# Side-chain substitutions in an antibody Fv against ferrous iron transport protein A

The site on Corynebacterium ferrous iron transport protein A posed a problem of mixed chemistry. An acidic loop, a helix and strands bearing both aliphatic and charged side chains had to be matched by one antibody surface, without burying charges unpaired. All structures described here, and all gains and losses in binding, were computed estimates rather than measurements.

Target: MIAILAEMEKGQRGRLDGIDHDNVSPECYRRFSQLGFREGCSIEITHHTAGGGVVVRVGSSRYALDAHTARAMRLQV

Starting Fv: VH: EVQLVESGGGLVQPKGSLKLSCAASGFSTKYITFNWVRQAPGKGLEWVARIRTKAKNYVTYYADSVKDRFTISRDDSQSMLYLQMNNLKTEDTAMYYCVRDIFNYWGQGTSVTVSS VL: DIQMTQSPASLSASVGETVTITCRASGNIKGYLAWFQQKQGKSPQLLVYNADLLRDGVPSRFSGSGSGTQYSLKINSLQPEDFGSYYCQHRGSYPYTFGGGTKLEIK

A model of the two together, with the target as the first chain:
């Protein structure tokens, strides 16, 4: 089952299926890859933020993603 | 596993019509953008069409060579992608591939031959 | 429309050699470039996206580089399984277009 990161609930987990390339620049995509956002990586939703963003955990690190980014990420749940 | 299986190819006369299907399995199609890519015998690759998700209002894009003759569509409830091809020309002869996302998963292709 | 000029059109090389394939775009594609490998009778497979990001499972002897209008795919230490056709594709704007391809043959 594929879910959009922005629509997932606190405490849910999934594996990254992909990032929507139509609206994500190569520079931005490269930055996410360097942070560990690669196909199949495990992502857990920690909490939602004001403005529609989300805080996620990838490995031992936490990242705050804005609403645009969270809508661009698909997870296999 | 992710699988894309094209069908509906065959031999058709010029100015005829054909509808290709792509059956998707191993993933939910709801959030996935799809493409058709074709390859004429002995030739290179040509992108044909792209269809976005429901969240993007199913917006479609076409190569100029097929615009107004081909229609890409999808049915997420049945995990199907379609290519309606009208007013076919001999230059439409090709293997047609169903492709998802950033072109990371390709079907095996279905062959279309447009000949008198 | 942005045109992709891929070179060379064909290339003969021996196992163990290093080869480079290039693509030039007629306008700035801002790194929205992918490389594909197609073996005889098979569907294309994505190797590199966004100019230099290797797809998981692709051997590290493959590398992509470039920016703006000039892009390259380098294959170090060629293996028997690397022979086939290679295509670049831009996604900087619609329509998406492929380069003309490079047929890499064993010498």
């Amino acid at each position: 089952m594929i879910a959009i990161l922005a629509e997932m609930e606190k405490g849910q987990r999934g594996r990254l299926d992909g990032i929507d390339h139509d609206n994500v620049s190569p520079e931005c995509y490269r930055r996410f890859s360097q942070l560990g956002f690669r196909e199949g990586c495990s992502i857990e939703i920690t909490h939602h933020t004001a403005g529609g963003g989300v805080v996620v955990r990838v490995g031992s690190s936490r990242y705050a993603l804005d609403a645009h980014t969270a809508r661009a990420m698909r997870l296999q749940v | 596993e992710v699988q894309l299986v094209e069908s509906g190819g065959g031999l058709v006369q010029p100015k005829g019509s054909l509808k290709l299907s792509c059956a998707a399995s191993g993933f939910s199609t709801k959030y996935i953008t799809f493409n058709w890519v074709r390859q004429a015998p002995g030739k290179g690759l040509e992108w044909v069409a792209r269809i976005r998700t429901k969240a993007k209002n199913y917006v479609t894009y076409y190569a100029d060579s097929v615009k107004d003759r081909f229609t890409i569509s999808r049915d997420d409830s049945q995990s199907m992608l379609y290519l309606q091809m009208n007013n076919l020309k001999t230059e439409d002869t090709a293997m047609y591939y169903c492709v998802r996302d950033i072109f990371n998963y390709w079907g095996q292709g279905t062959s279309v031959t447009v000949s008198s | 429309d942005i045109q992709m000029t891929q070179s060379p059109a064909s290339l003969s090389a021996s196992v163990g050699e290093t080869v480079t394939i290039t693509c030039r775009a007629s306008g700035n594609i801002k790194g929205y470039l992918a490389w594909f490998q197609q073996k005889q009778g098979k569907s294309p497979q994505l190797l590199v996206y966004n100019a230099d990001l290797l797809r998981d499972g692709v051997p590290s002897r493959f590398s992509g580089s470039g920016s703006g209008t000039q892009y390259s795919l380098k294959i170090n230490s060629l293996q028997p399984e690397d022979f086939g056709s290679y295509y670049c594709q831009h996604r900087g704007s619609y329509p998406y277009t492929f380069g003309g391809g490079t047929k890499l043959e064993i010498k």

Binder residues are marked HC (heavy chain) or LC (light chain), and unmarked residues belong to the target. Numbering is sequential along each chain and follows no antibody scheme. Each mutant was built on and compared with the template, the best design up to that point.

## 1. HC Y31F and HC R50H

With HC Y31F and HC R50H, predicted binding was far weaker. In the template, HC Y31 of CDR-H1 lay against I2, I4 and R74 and hydrogen-bonded to E7, while HC R50 of CDR-H2 formed a salt bridge with D22. The substitutions removed a hydroxyl and a dependable positive charge, but the mutant could not be placed reliably and their effects were inseparable.

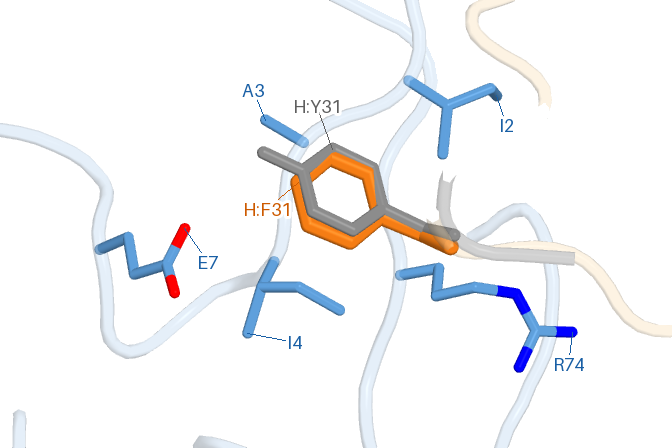
HC Y31F near I2, I4, E7 and R74, with the old side chain gray, the new one orange and target residues blue. Throughout, dashed lines are the polar contacts of just the one model drawn; the text goes by what most predictions agree on, which may be fewer bonds.

## 2. HC R52G

Computed binding went down with HC R52G. The CDR-H2 arginine had paired with D20 and D22 in the acidic loop. Glycine offers these carboxylates no side chain and may loosen the CDR, although the mutant's uncertain position left this an inference.

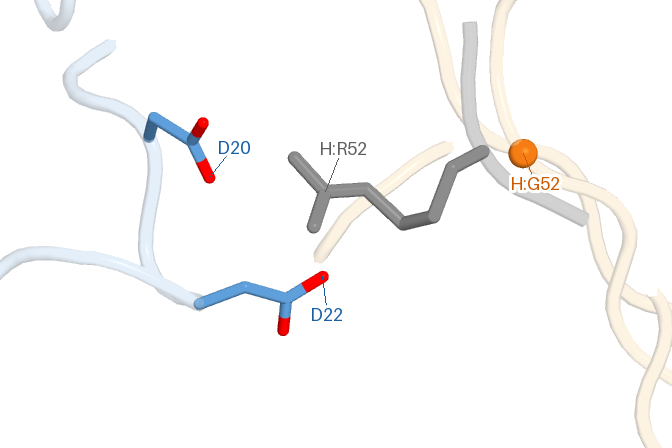
HC R52G beside D20 and D22.

## 3. HC R52Q and LC R91Y

HC R52Q with LC R91Y gave stronger predicted binding and became the template. The glutamine hydrogen-bonded to D22, and HC K56 took over the arginine's salt bridges to D20 and D22, so the loop kept a cationic partner. LC 91, in CDR-L3, made no persistent contact before or after, yet its contribution could not be excluded.

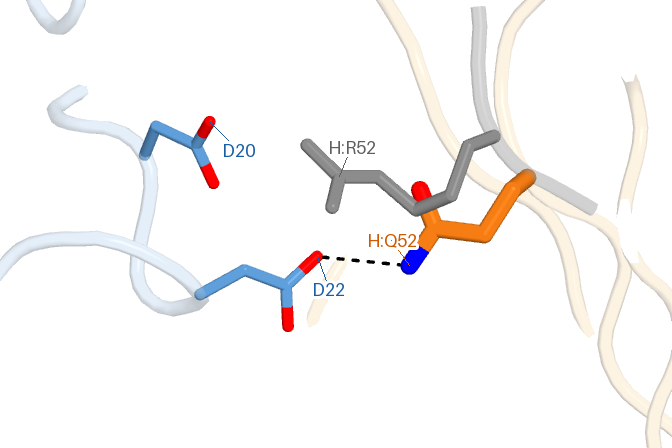
HC R52Q beside D20 and D22.

## 4. HC Y31H

Computed binding went up with HC Y31H, which was carried forward. Histidine gave up the tyrosine's contacts with E7 and R74 but rested along I2, A3 and I4, and neighbouring HC I32 now reached I2. The smaller ring probably fitted this strand more closely, and the hydrogen bond to E7 proved dispensable.

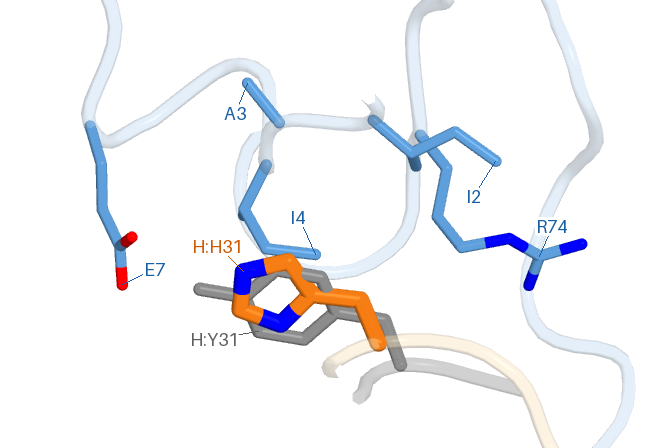
HC Y31H with I2, A3, I4, E7 and R74.

## 5. HC I32T, LC G31D, LC L53M and LC Y91L

Combining HC I32T, LC G31D, LC L53M and LC Y91L weakened predicted binding greatly. In the template, HC I32 contacted I2 and R74, LC G31 grazed P26, LC L53 lay against Y29 and R30, and LC Y91 had settled against H21. Disturbed nonpolar packing was a plausible cause, but no dependable arrangement emerged to implicate any one substitution.

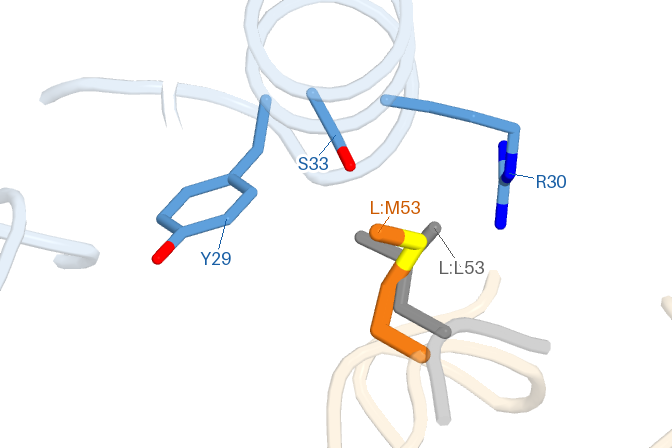
LC L53M near Y29, R30 and S33.

## 6. LC N50Y

LC N50Y alone sent computed binding sharply down. The CDR-L2 asparagine had touched P26. Tyrosine also reached Y29 and gained a hydrogen bond from its backbone to R30, as the LC L54 backbone did to R38, while LC L53 lost contact with R30. The added contacts did not explain the decline, though the bulky ring may have shifted the CDR on the helix.

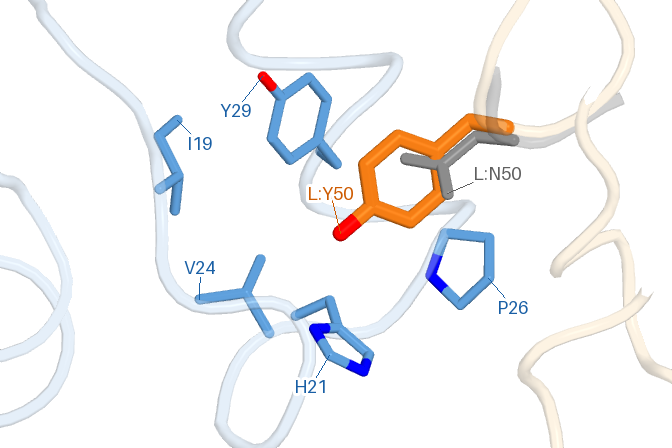
LC N50Y among H21, V24, P26 and Y29.

## 7. HC Y105R and LC D52E

Predicted binding was weaker for HC Y105R with LC D52E. In CDR-H3, arginine turned the tyrosine's hydrogen bond to E39 into a salt bridge. In CDR-L2, glutamate kept the salt bridge to R30 and added packing. These contacts looked favourable and left the result unexplained, although longer, flexible side chains can cost more to immobilize.

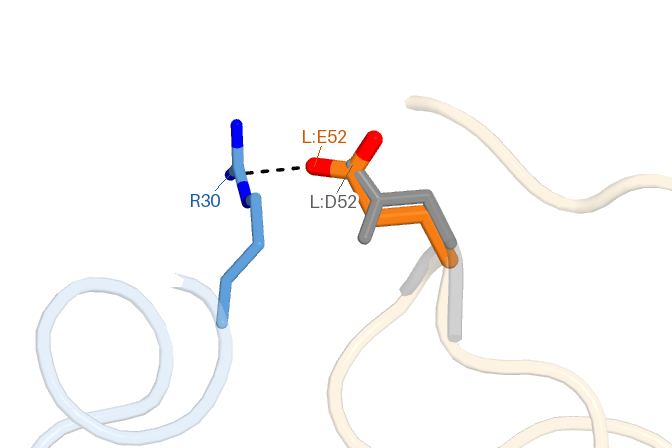
LC D52E beside R30.

## 8. HC S28Y, LC Y49H, LC N50Y and LC D52N

The mutant carrying HC S28Y, LC Y49H, LC N50Y and LC D52N showed much weaker predicted binding. HC Y28 still touched M1 but lacked the serine's hydrogen bond to the I2 backbone. Framework residue LC H49 stayed against Y29, LC Y50 spread over H21, P26 and Y29, and LC N52 reduced the R30 salt bridge to a hydrogen bond. LC N50Y had been costly alone and might have sufficed here.

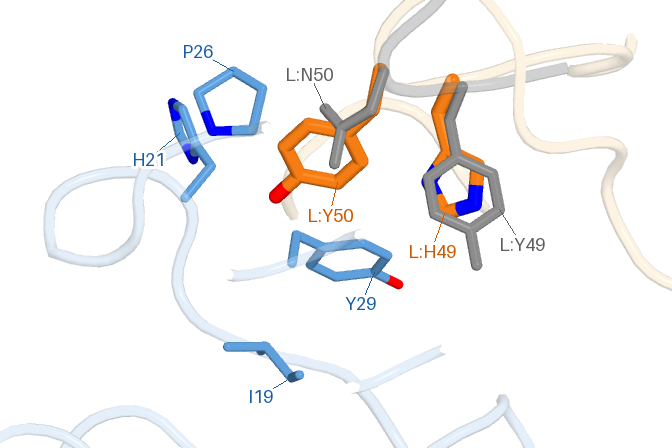
LC N50Y and LC Y49H near H21, P26 and Y29.

## 9. HC R50G and HC N104L

HC R50G and HC N104L together lowered computed binding. HC R50 only brushed H21 and D22 in this template, and glycine lost even that. Leucine at HC 104, previously out of contact, grazed E39, while LC Y32 gained a hydrogen bond to the H21 backbone. Less positive charge near the acidic loop, or a nonpolar group beside a carboxylate, could have been responsible.

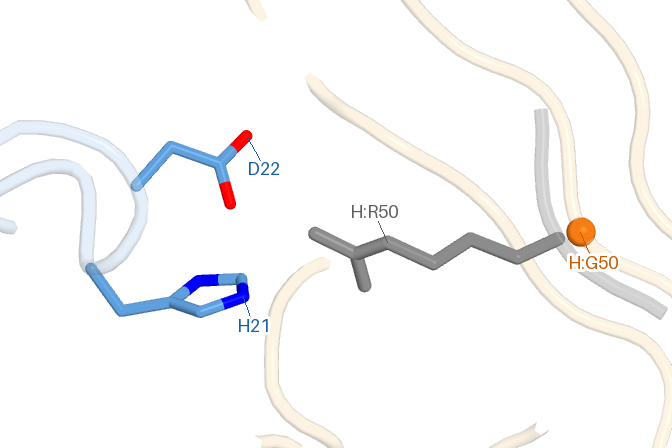
HC R50G near H21 and D22.

## 10. HC N104K and LC Y94H

Predicted binding became stronger with HC N104K and LC Y94H, and both entered the template. The CDR-H3 lysine lay against E39 and formed a salt bridge with it, while HC Y105 lost its hydrogen bond to E39 and LC L53 left R30. LC 94 remained without lasting contact. The new charge pair was the likelier cause, though it was not tested alone.

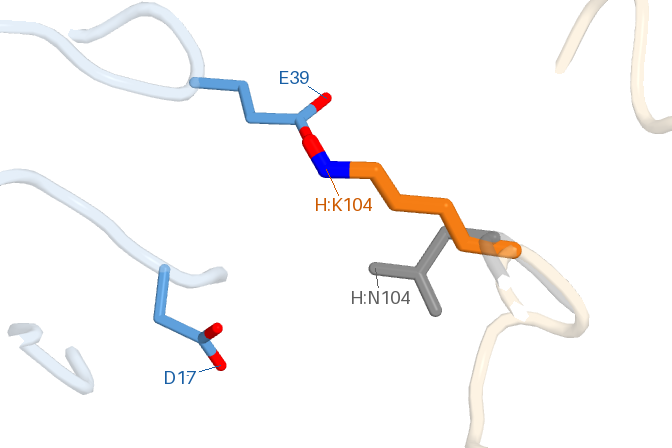
HC N104K with D17 and E39.

## 11. HC S28V

With HC S28V, computed binding went down. Valine touched M1 but could not replace the serine's hydrogen bond to the I2 backbone, and HC F27 and HC I32 also lost contact with I2. The hydroxyl appeared to hold CDR-H1 against the target's N-terminal strand.

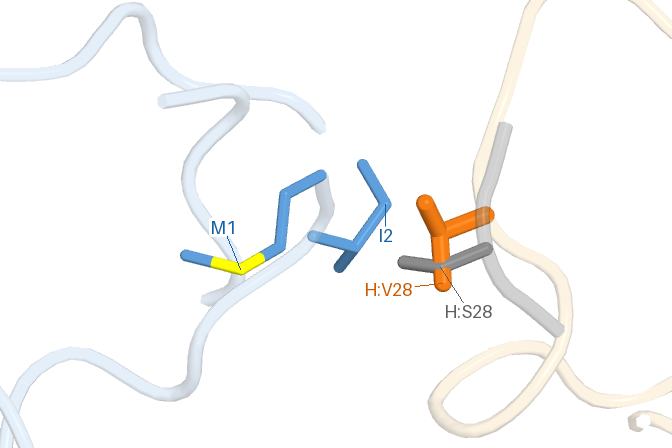
HC S28V beside M1 and I2.

## 12. HC I32F, HC Q52R, LC Y32S and LC Y91V

A large fall in predicted binding followed HC I32F, HC Q52R, LC Y32S and LC Y91V. The mutant enlarged the side chain facing I2 and R74, restored arginine opposite D22, and removed the tyrosine rings against H21 and P26. Its orientation was too uncertain to assign a cause, but lost aromatic packing may have contributed.

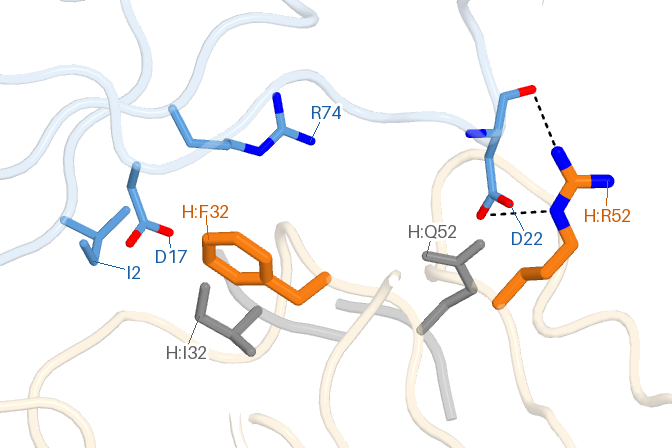
HC I32F and HC Q52R with I2, D17, D22 and R74.

## 13. HC S28M and HC R50H

For HC S28M with HC R50H, computed binding dropped steeply. Methionine traded the hydrogen bond to the I2 backbone for contact with M1, and histidine lost the salt bridge that HC R50 made with D22 in this template. HC K56 also parted from D20, and HC H31 from A3. LC Y49 and LC N50 reached H21 as LC Y32 left it, which apparently did not compensate.

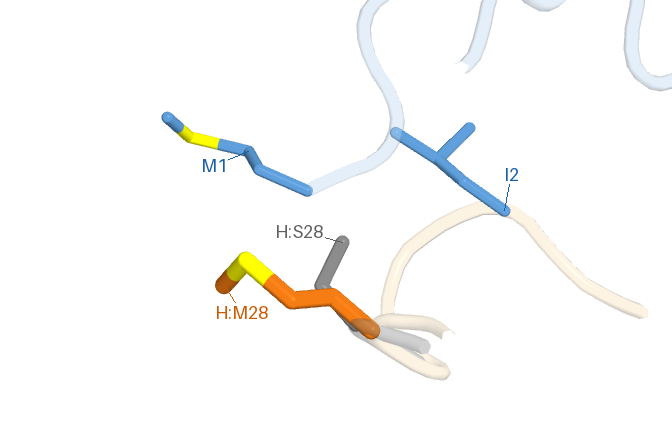
HC S28M beside M1 and I2.

## 14. HC Y105A, LC K30E, LC Y32T and LC D56M

HC Y105A, LC K30E, LC Y32T and LC D56M yielded weaker predicted binding. The alanine lost a marginal contact with E39, and the methionine removed a negative charge near it. In CDR-L1, LC E30 and LC T32 both touched P26, but the tyrosine's contact with H21 disappeared. HC K104 gained bonds to D17 and lost packing against E39, and LC N50 left P26. Reduced packing may have outweighed the electrostatic gains.

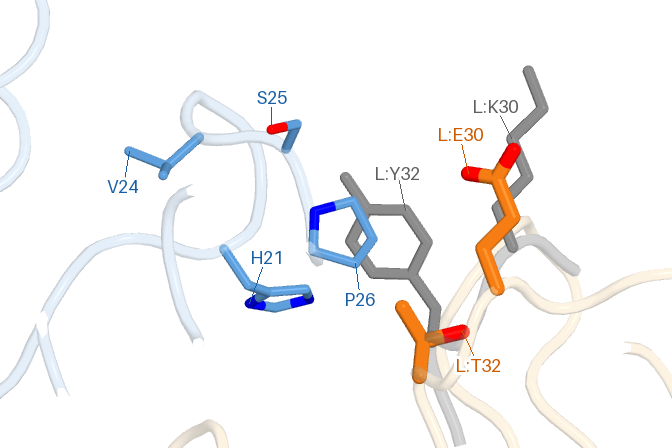
LC Y32T and LC K30E near H21, S25 and P26.

## 15. HC S28T, HC T33D, HC I102G and LC G92Y

Computed binding went up with HC S28T, HC T33D, HC I102G and LC G92Y, all of which were kept. Threonine preserved the hydrogen bond to the I2 backbone and added packing against I2. HC G102 gave up contact with H21, as did LC Y32 and LC Y96, but HC D101 now hydrogen-bonded to it. HC D33 put a negative charge near D20 and D22, and LC Y92 made no lasting contact. Threonine was a plausible contributor, but no substitution was isolated.

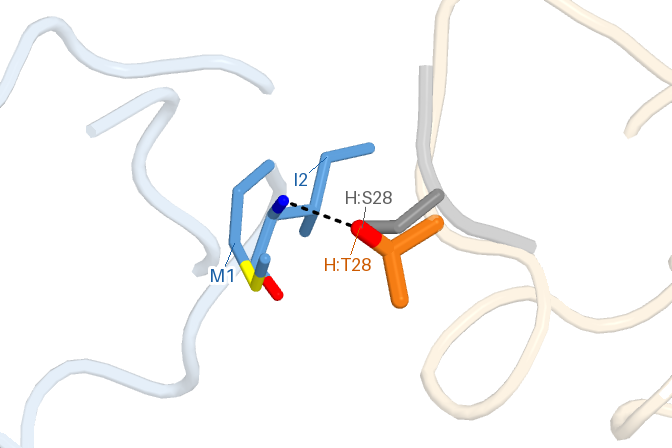
HC S28T beside M1 and I2.

## The final design and what the site favoured

Mutant 15 was the best overall, with a confidently modelled interface and far stronger predicted binding than the starting Fv. It carried HC S28T, Y31H, T33D, R52Q, I102G and N104K, and LC R91Y, G92Y and Y94H.

Final Fv: VH: EVQLVESGGGLVQPKGSLKLSCAASGFTTKHIDFNWVRQAPGKGLEWVARIQTKAKNYVTYYADSVKDRFTISRDDSQSMLYLQMNNLKTEDTAMYYCVRDGFKYWGQGTSVTVSS VL: DIQMTQSPASLSASVGETVTITCRASGNIKGYLAWFQQKQGKSPQLLVYNADLLRDGVPSRFSGSGSGTQYSLKINSLQPEDFGSYYCQHYYSHPYTFGGGTKLEIK

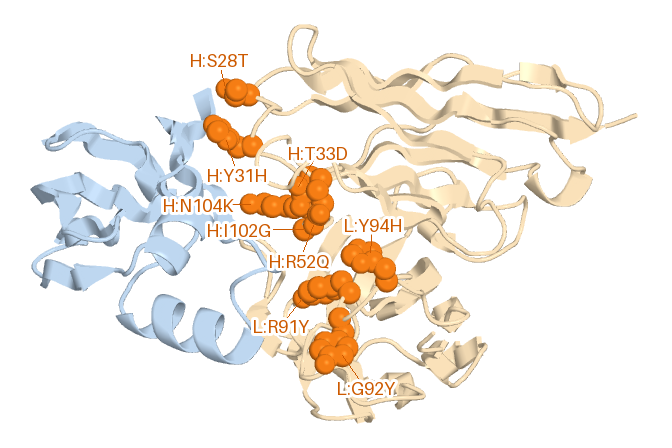
The final complex, with the target pale blue, the binder pale orange and side chains differing from the start as orange spheres.

Along the N-terminal strand, the predictions favoured a small hydroxyl side chain at HC 28 for the I2 backbone, histidine at HC 31 and isoleucine at HC 32. The target's carboxylates were met by cations: HC R50 and HC K56 at the D20–D22 loop, supported by neutral HC Q52, with HC R100 at D17 and HC K104 at E39. H21 was held by HC D101 and LC Y91. Around the helix, the favoured design kept LC Y32 and a compact LC N50 at P26, LC Y49 and LC L53 at Y29, and LC D52 opposite R30.

The clearest things to avoid, by these predictions, were tyrosine at LC 50, glycine at HC 52 and loss of the HC 28 hydroxyl. Replacing HC R50, HC I32 or the tyrosines at LC 32 and LC 91 also fared poorly, though only in combination with other substitutions.